# Designing a nanobody against a bacterial monooxygenase, mutation by mutation

The target is an antibiotic biosynthesis monooxygenase from Flavobacteriaceae, and the sequence used may be one domain of it. The binder is a nanobody, numbered sequentially along its chain rather than by an antibody scheme.

Target sequence: MKIIIGKWHVKHECIDDFITLSKQATDISRKEAGNISFTFSEIKTDVNMFLFFEEWKGQQAIDFHVSQDYFKEFMLKSERMLLSKPAITIYDIESQTTL

Starting nanobody: QVQLQESGGGLVQAGGSLRLSCAASGTTFSLNEMGWYRQAPGKEREFVATINPRGRTTYADSVKGRFTISRDNAKNTVYLQMNSLKPEDTAVYYCAVLETTEGGTIIGWFYWGQGTQVTVSS

Computed backbone of the complex, before any changes:
Amino acid sequence: MKIIIGKWHVKHECIDDFITLSKQATDISRKEAGNISFTFSEIKTDVNMFLFFEEWKGQQAIDFHVSQDYFKEFMLKSERMLLSKPAITIYDIESQTTL
Amino acid sequence: QVQLQESGGGLVQAGGSLRLSCAASGTTFSLNEMGWYRQAPGKEREFVATINPRGRTTYADSVKGRFTISRDNAKNTVYLQMNSLKPEDTAVYYCAVLETTEGGTIIGWFYWGQGTQVTVSS
Repeated sequence: MKIIIGKWHVKHECIDDFITLSKQATDISRKEAGNISFTFSEIKTDVNMFLFFEEWKGQQAIDFHVSQDYFKEFMLKSERMLLSKPAITIYDIESQTTL
Repeated sequence: QVQLQESGGGLVQAGGSLRLSCAASGTTFSLNEMGWYRQAPGKEREFVATINPRGRTTYADSVKGRFTISRDNAKNTVYLQMNSLKPEDTAVYYCAVLETTEGGTIIGWFYWGQGTQVTVSS
């Protein structure tokens, strides 16, 4: 299992458009067979900051996800909405416990 | 840092052909997804074609069957062969690199070339 955490800093004037675009991408991502979960959130402690929290079955699931046209459109359309490069980290999960 | 230089644009009549080239430096070219994007006057930049490190290609519906993207890893160059050109293909064409992880996964940040003008007259 792999986890992706993305932090996105959005231009103030683009907030509503970014939210709309991200909700659409979230809905499509959740339908992929390799997706375990996909969450889009606003970070209230940082101005105009957003978080994607994603759980994927493995590397093949991520490779399929990033190959999709909707993903490429999201990346293209969102790029001009951002103040900086997104901070994206991928974690390889060896074990997990749910309490 | 990453530098991209497009060439091969110009004026061509409808039904004609052009081949665009993009030379890349400052990156590990063989490991990155490369792409062509275009921007017509008064319009937003749009996706045209991409090619991943293994040679898999993706095309916008508007160019399928007319455009072919290819790459030469030895020359750090990506190409766009444009056939059966239409006036609506008139735009500035940009080469782009999508940044990838160490393992080759796209992480979704673009590095752009300066662009090359393609003008298709009727």

Every structure and every verdict on binding below is computed, drawn from how interfaces look in predicted models; nothing was measured, so whether any of these designs really binds is unknown.

## CDR2: positions 56 and 52

The first mutant carried R56I, in the CDR2 loop of the nanobody. Arg56 had no steady contact with the target, so the mutation swapped a long, charged side chain for a compact, greasy one at a spot that was not visibly in use. The mutant is predicted to bind better than the starting design, and it became the best design so far. Ile56 made no steady contact either. The one new contact was elsewhere, where the binder's Ile106 now lay against the target's Phe71. The contacts at position 56 itself do not explain the gain.

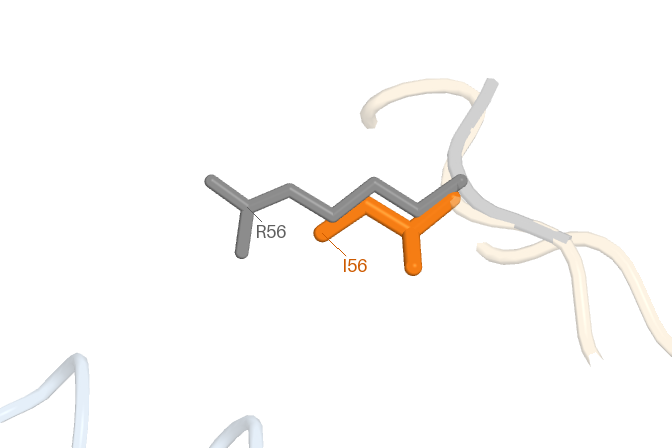
R56I, with the old arginine in gray and the new isoleucine in orange, the earlier binder laid onto the new pose and no target residue close enough to be drawn. Each close-up shows one of several predicted models, with close polar atoms joined by dashes; only those that persist from model to model count as bonds in the text.

N52Q came next, also in CDR2. Asn52 had no steady contact with the target, and glutamine carries the same amide group on a side chain one carbon longer. The modelled interface improved, and this mutant became the best design so far. The side chain of Gln52 formed a hydrogen bond to the backbone of the target's Asp63, on a helix. Nearby, Arg54 now packed against Gln59, and Tyr111 gained a hydrogen bond to Lys85. The extra length probably lets the amide reach a partner that asparagine could not.

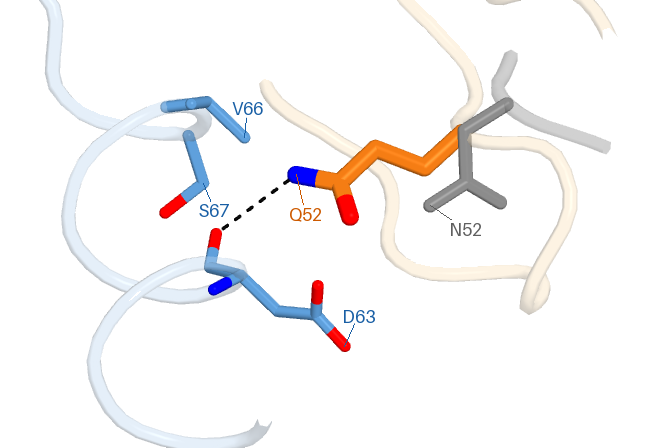
N52Q, shown with the target's Asp63, Val66 and Ser67.

## CDR3: Trp109 and Thr105

W109D moved to CDR3. Trp109 covered Leu82, Ser84 and Lys85 in a loop of the target, and the mutation replaced its broad aromatic ring with a small acid. With a lysine close by, a negative charge might look attractive. Even so, the mutant is expected to be a much weaker binder, and N52Q remained the best design so far. Asp109 kept only its contact with Lys85. The likeliest reason is the lost aromatic surface, which a single charge did not replace.

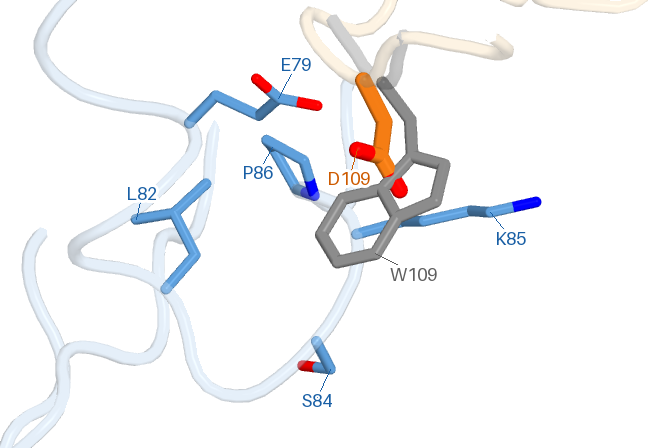
W109D, shown with the target's Glu79, Leu82, Ser84, Lys85 and Pro86.

T105I tested another CDR3 position. Thr105 made only marginal contact with two strand residues of the target, Ile88 and Ile90. Isoleucine is larger and more hydrophobic, which could in principle suit such neighbors. Predicted binding was essentially unchanged, and the mutation was not kept. Ile105 made no steady contact with the target, so the added greasy surface seems to have found nothing to cover.

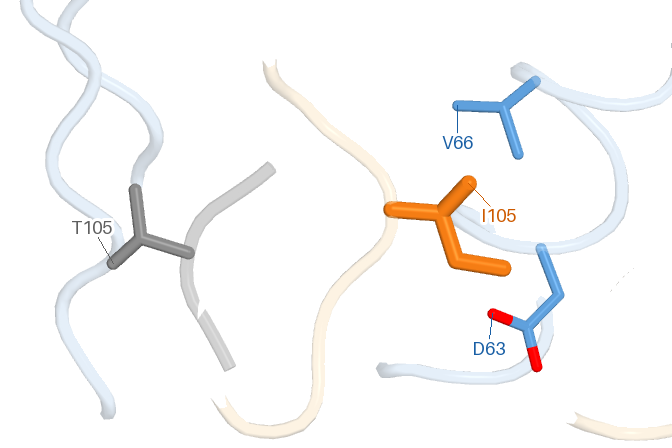
T105I, with the earlier binder laid onto the new pose, shown with the target's Asp63 and Val66.

## Around the target's Lys72: Glu33 and Thr50

E33Q changed a CDR1 residue. Glu33 formed a salt bridge with the target's Lys72, a helix residue. Glutamine has nearly the same size and shape but no charge. The mutant is predicted to bind far more weakly, and it was dropped. The model no longer settled on a trustworthy binding position, so its new contacts cannot be read. Losing the negative charge opposite a lysine is the probable cause.

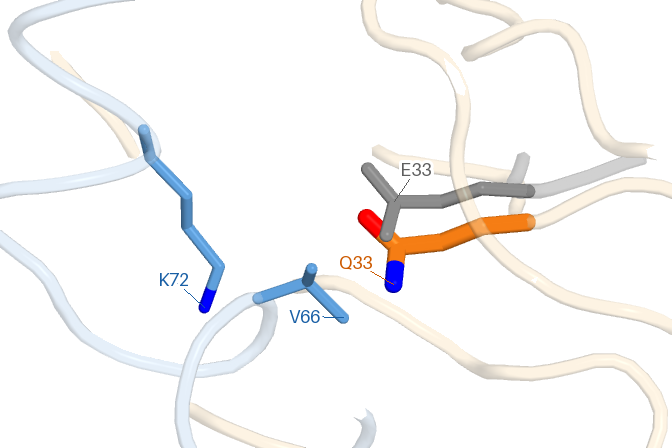
E33Q, shown with the target's Val66 and Lys72.

T50Q altered a second partner of the same lysine. Thr50, in CDR2, both hydrogen-bonded to Lys72 and packed against it. Glutamine is also polar, but longer and bulkier. This mutation is predicted to impair binding severely, and the best design so far stayed as it was. Again the prediction gave no dependable pose. Since glutamine can hydrogen-bond too, its extra size is the more likely problem.

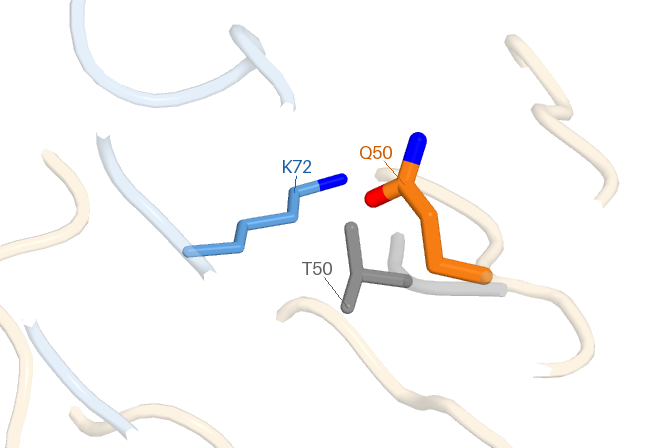
T50Q, shown with the target's Lys72.

## Trp109 again, then CDR2

W109V returned to the tryptophan resting on Leu82, Ser84 and Lys85. This time the replacement was hydrophobic, though much smaller. The modelled interface deteriorated sharply, and the mutation was rejected. No reliable pose came out of the prediction. Valine is greasy but has neither the size nor the aromatic ring of tryptophan, which fits the idea that this position needs broad coverage.

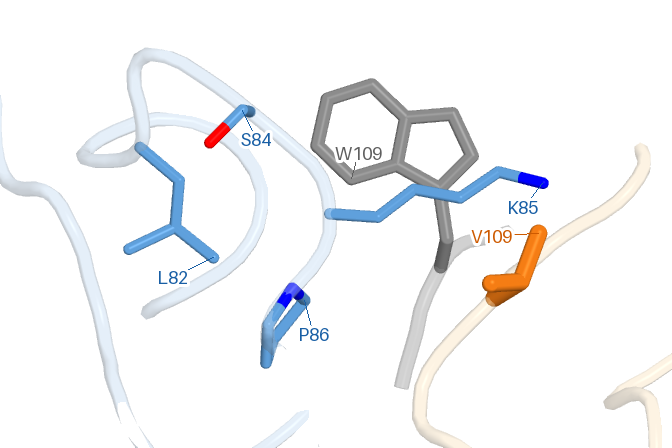
W109V, shown with the target's Leu82, Ser84, Lys85 and Pro86.

T57I sat in CDR2, beside the isoleucine already at position 56. Thr57 had no steady contact with the target, and the mutation traded a small polar side chain for a hydrophobic one. The mutant is predicted to bind more tightly and became the best design so far, now carrying R56I + N52Q + T57I. Ile57 did not touch the target steadily either. Two contacts elsewhere even disappeared: Leu98 against Met75, and the hydrogen bond from Tyr111 to Lys85. The contacts leave this improvement unexplained.

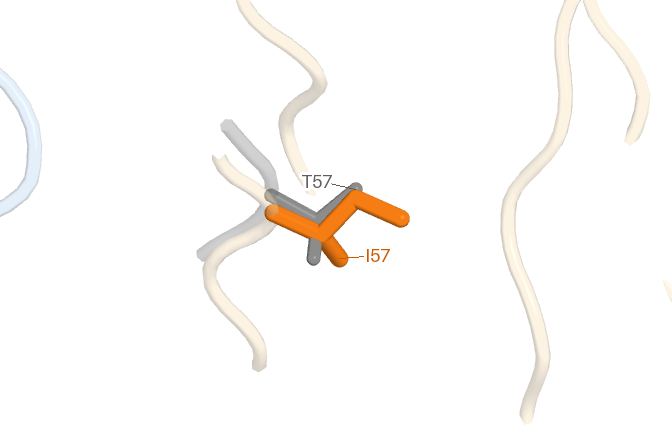
T57I, with no target residue close enough to be drawn.

Q52N put the original asparagine back at position 52, now in the presence of Ile57. Gln52 was hydrogen-bonded to the backbone of Asp63 and packed against that residue. The mutant is predicted to bind worse, so glutamine stayed. Asn52 made no steady contact with the target, and Ile106 lost its contact with Val66. The shorter side chain probably falls short of Asp63.

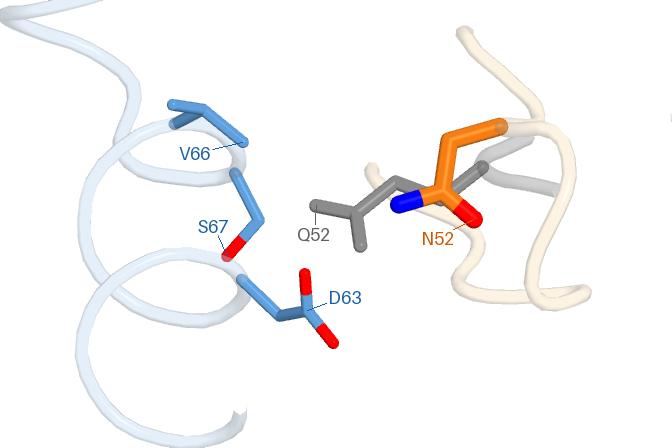
Q52N, shown with the target's Asp63, Val66 and Ser67.

## The body of CDR3: Phe110, Ile106 and Thr101

F110W exchanged one aromatic residue for a larger one. Phe110 nestled against Met75, Leu76 and Glu79 on a target helix. The mutant is expected to be a far weaker binder, and phenylalanine was retained. Trp110 touched only Met75. Trp109 gained contact with Glu79 and Tyr111 with Lys85, while Phe47 came away from Asp69. Tryptophan is probably too big for the space that phenylalanine fills.

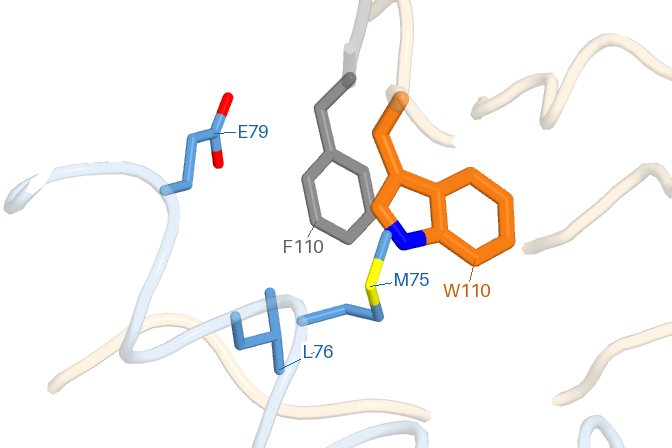
F110W, shown with the target's Met75, Leu76 and Glu79.

I106V trimmed a single carbon from a residue that packed against Val66 and Phe71. Predicted binding held level, and the isoleucine was kept. Val106 touched the same two residues, so a slightly smaller branched hydrophobic side chain appears to serve as well here.

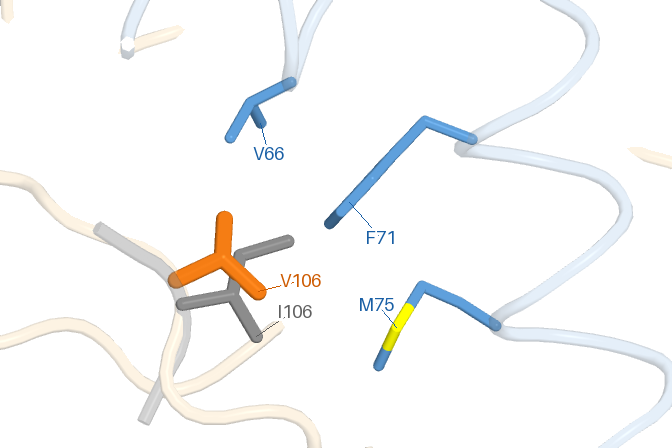
I106V, shown with the target's Val66, Phe71 and Met75.

T101L placed a larger hydrophobic residue where Thr101 only grazed the target's Ile90. The result was no real change, and the mutation was not adopted. Leu101 had no steady contact of its own, though Leu98 again lay against Met75. As the new side chain was not engaged, a neutral result is unsurprising.

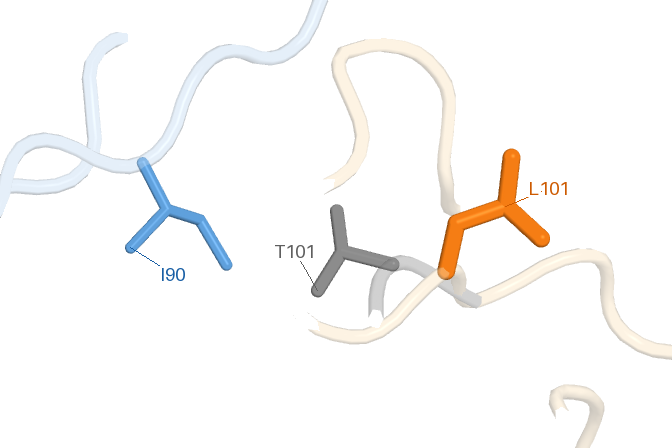
T101L, shown with the target's Ile90.

F110R came back to the phenylalanine set against Met75, Leu76 and Glu79, this time offering a positive charge near the glutamate. The mutation is predicted to impair binding badly, and it was discarded. Arg110 did form a salt bridge with Glu79, but its packing against Met75 and Leu76 was gone. Contacts from Phe47 to Asp69 and from Ile106 to Phe71 vanished too. The new charge pair apparently did not make up for the lost hydrophobic contact.

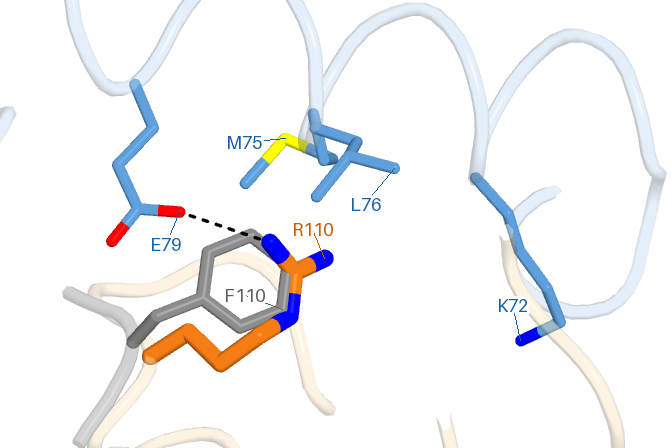
F110R, shown with the target's Lys72, Met75, Leu76 and Glu79.

## CDR2 and CDR1: Thr58, Arg54 and Glu33

T58S removed one methyl group in CDR2. The side chain of Thr58 hydrogen-bonded to the backbone of the target's Ser67. The mutant is predicted to bind about as well as its parent, which remained the best design so far. Ser58 kept the hydrogen bond, as its hydroxyl group would allow, although Phe47 lost Asp69 and Ile106 lost Phe71.

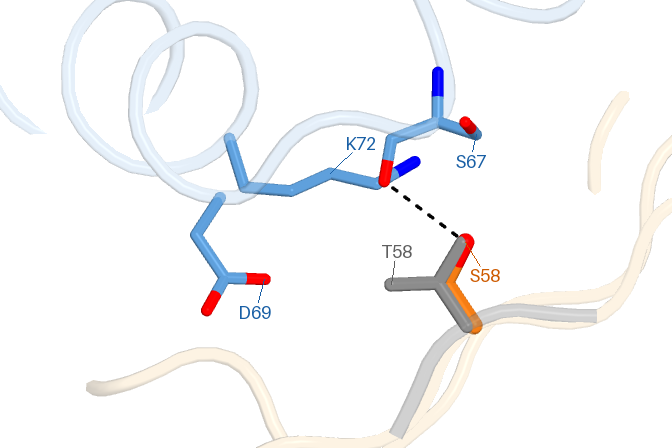
T58S, shown with the target's Ser67, Asp69 and Lys72.

R54H affected a busier CDR2 residue. Arg54 formed a salt bridge with Asp63 and packed against both Asp63 and Gln59. The modelled interface became much poorer, and arginine stayed. His54 had no steady contact with the target, and Gln52 no longer packed against Asp63. Histidine is shorter and less reliably charged, so it is a weak stand-in for arginine facing an acid.

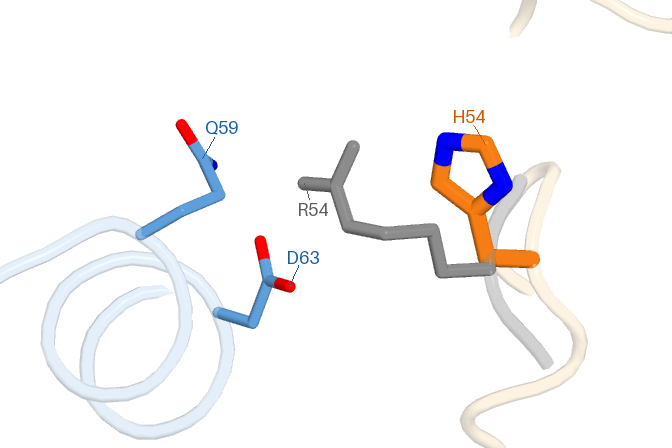
R54H, shown with the target's Gln59 and Asp63.

E33R reversed the charge at the CDR1 position that paired with Lys72. The mutant is predicted to bind far worse, and glutamate was kept. The model again offered no pose to rely on. An arginine facing a lysine would be expected to repel it.

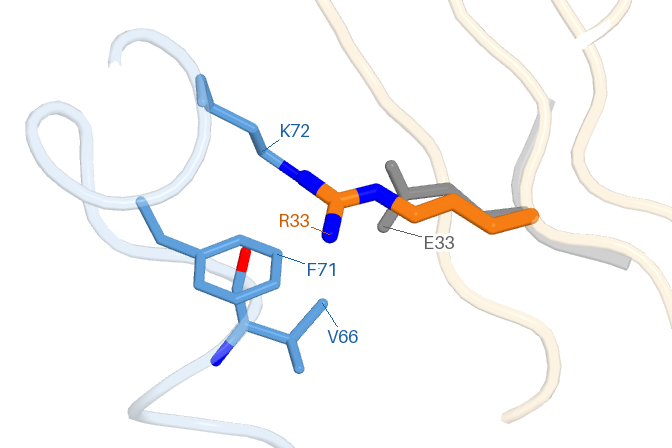
E33R, laid onto the earlier design's pose, shown with the target's Val66, Phe71 and Lys72.

The overall best design is therefore the one carrying R56I + N52Q + T57I. It is predicted to bind far better than the starting nanobody, with moderate confidence in the modelled interface.

Final nanobody: QVQLQESGGGLVQAGGSLRLSCAASGTTFSLNEMGWYRQAPGKEREFVATIQPRGIITYADSVKGRFTISRDNAKNTVYLQMNSLKPEDTAVYYCAVLETTEGGTIIGWFYWGQGTQVTVSS

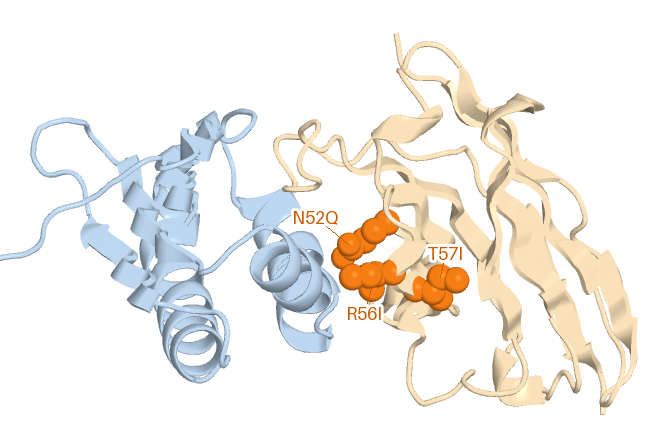
The whole final complex, with the target in pale blue, the nanobody in pale orange and the side chains that differ from the start as orange spheres.

## What this target wants from a binder

The predictions favor a nanobody that matches charge on the target's helices and covers the neighboring loop with aromatic surface. Position 33 should carry a negative charge for Lys72: both a neutral and a positive replacement were heavily penalized. Position 50, facing the same lysine, favors the small, polar threonine over the longer glutamine. Position 54 favors arginine, which pairs with Asp63, and position 52 favors glutamine, whose reach to the Asp63 backbone was supported by changes in both directions.

In CDR3, position 109 favors tryptophan across Leu82, Ser84, Lys85 and Pro86; neither a small acid nor a small hydrophobic residue sufficed. Position 110 favors phenylalanine against Met75, Leu76 and Glu79, with tryptophan and arginine both predicted to be much worse. Avoid trading that aromatic packing for a lone charge.

Other positions look more tolerant. Isoleucine and valine were equivalent at 106, as were threonine and serine at 58, while larger hydrophobic residues at 101 and 105 brought nothing. Isoleucine at 56 and 57 helped in the predictions, but the contacts do not show why, so those two gains are better treated as observations than as rules.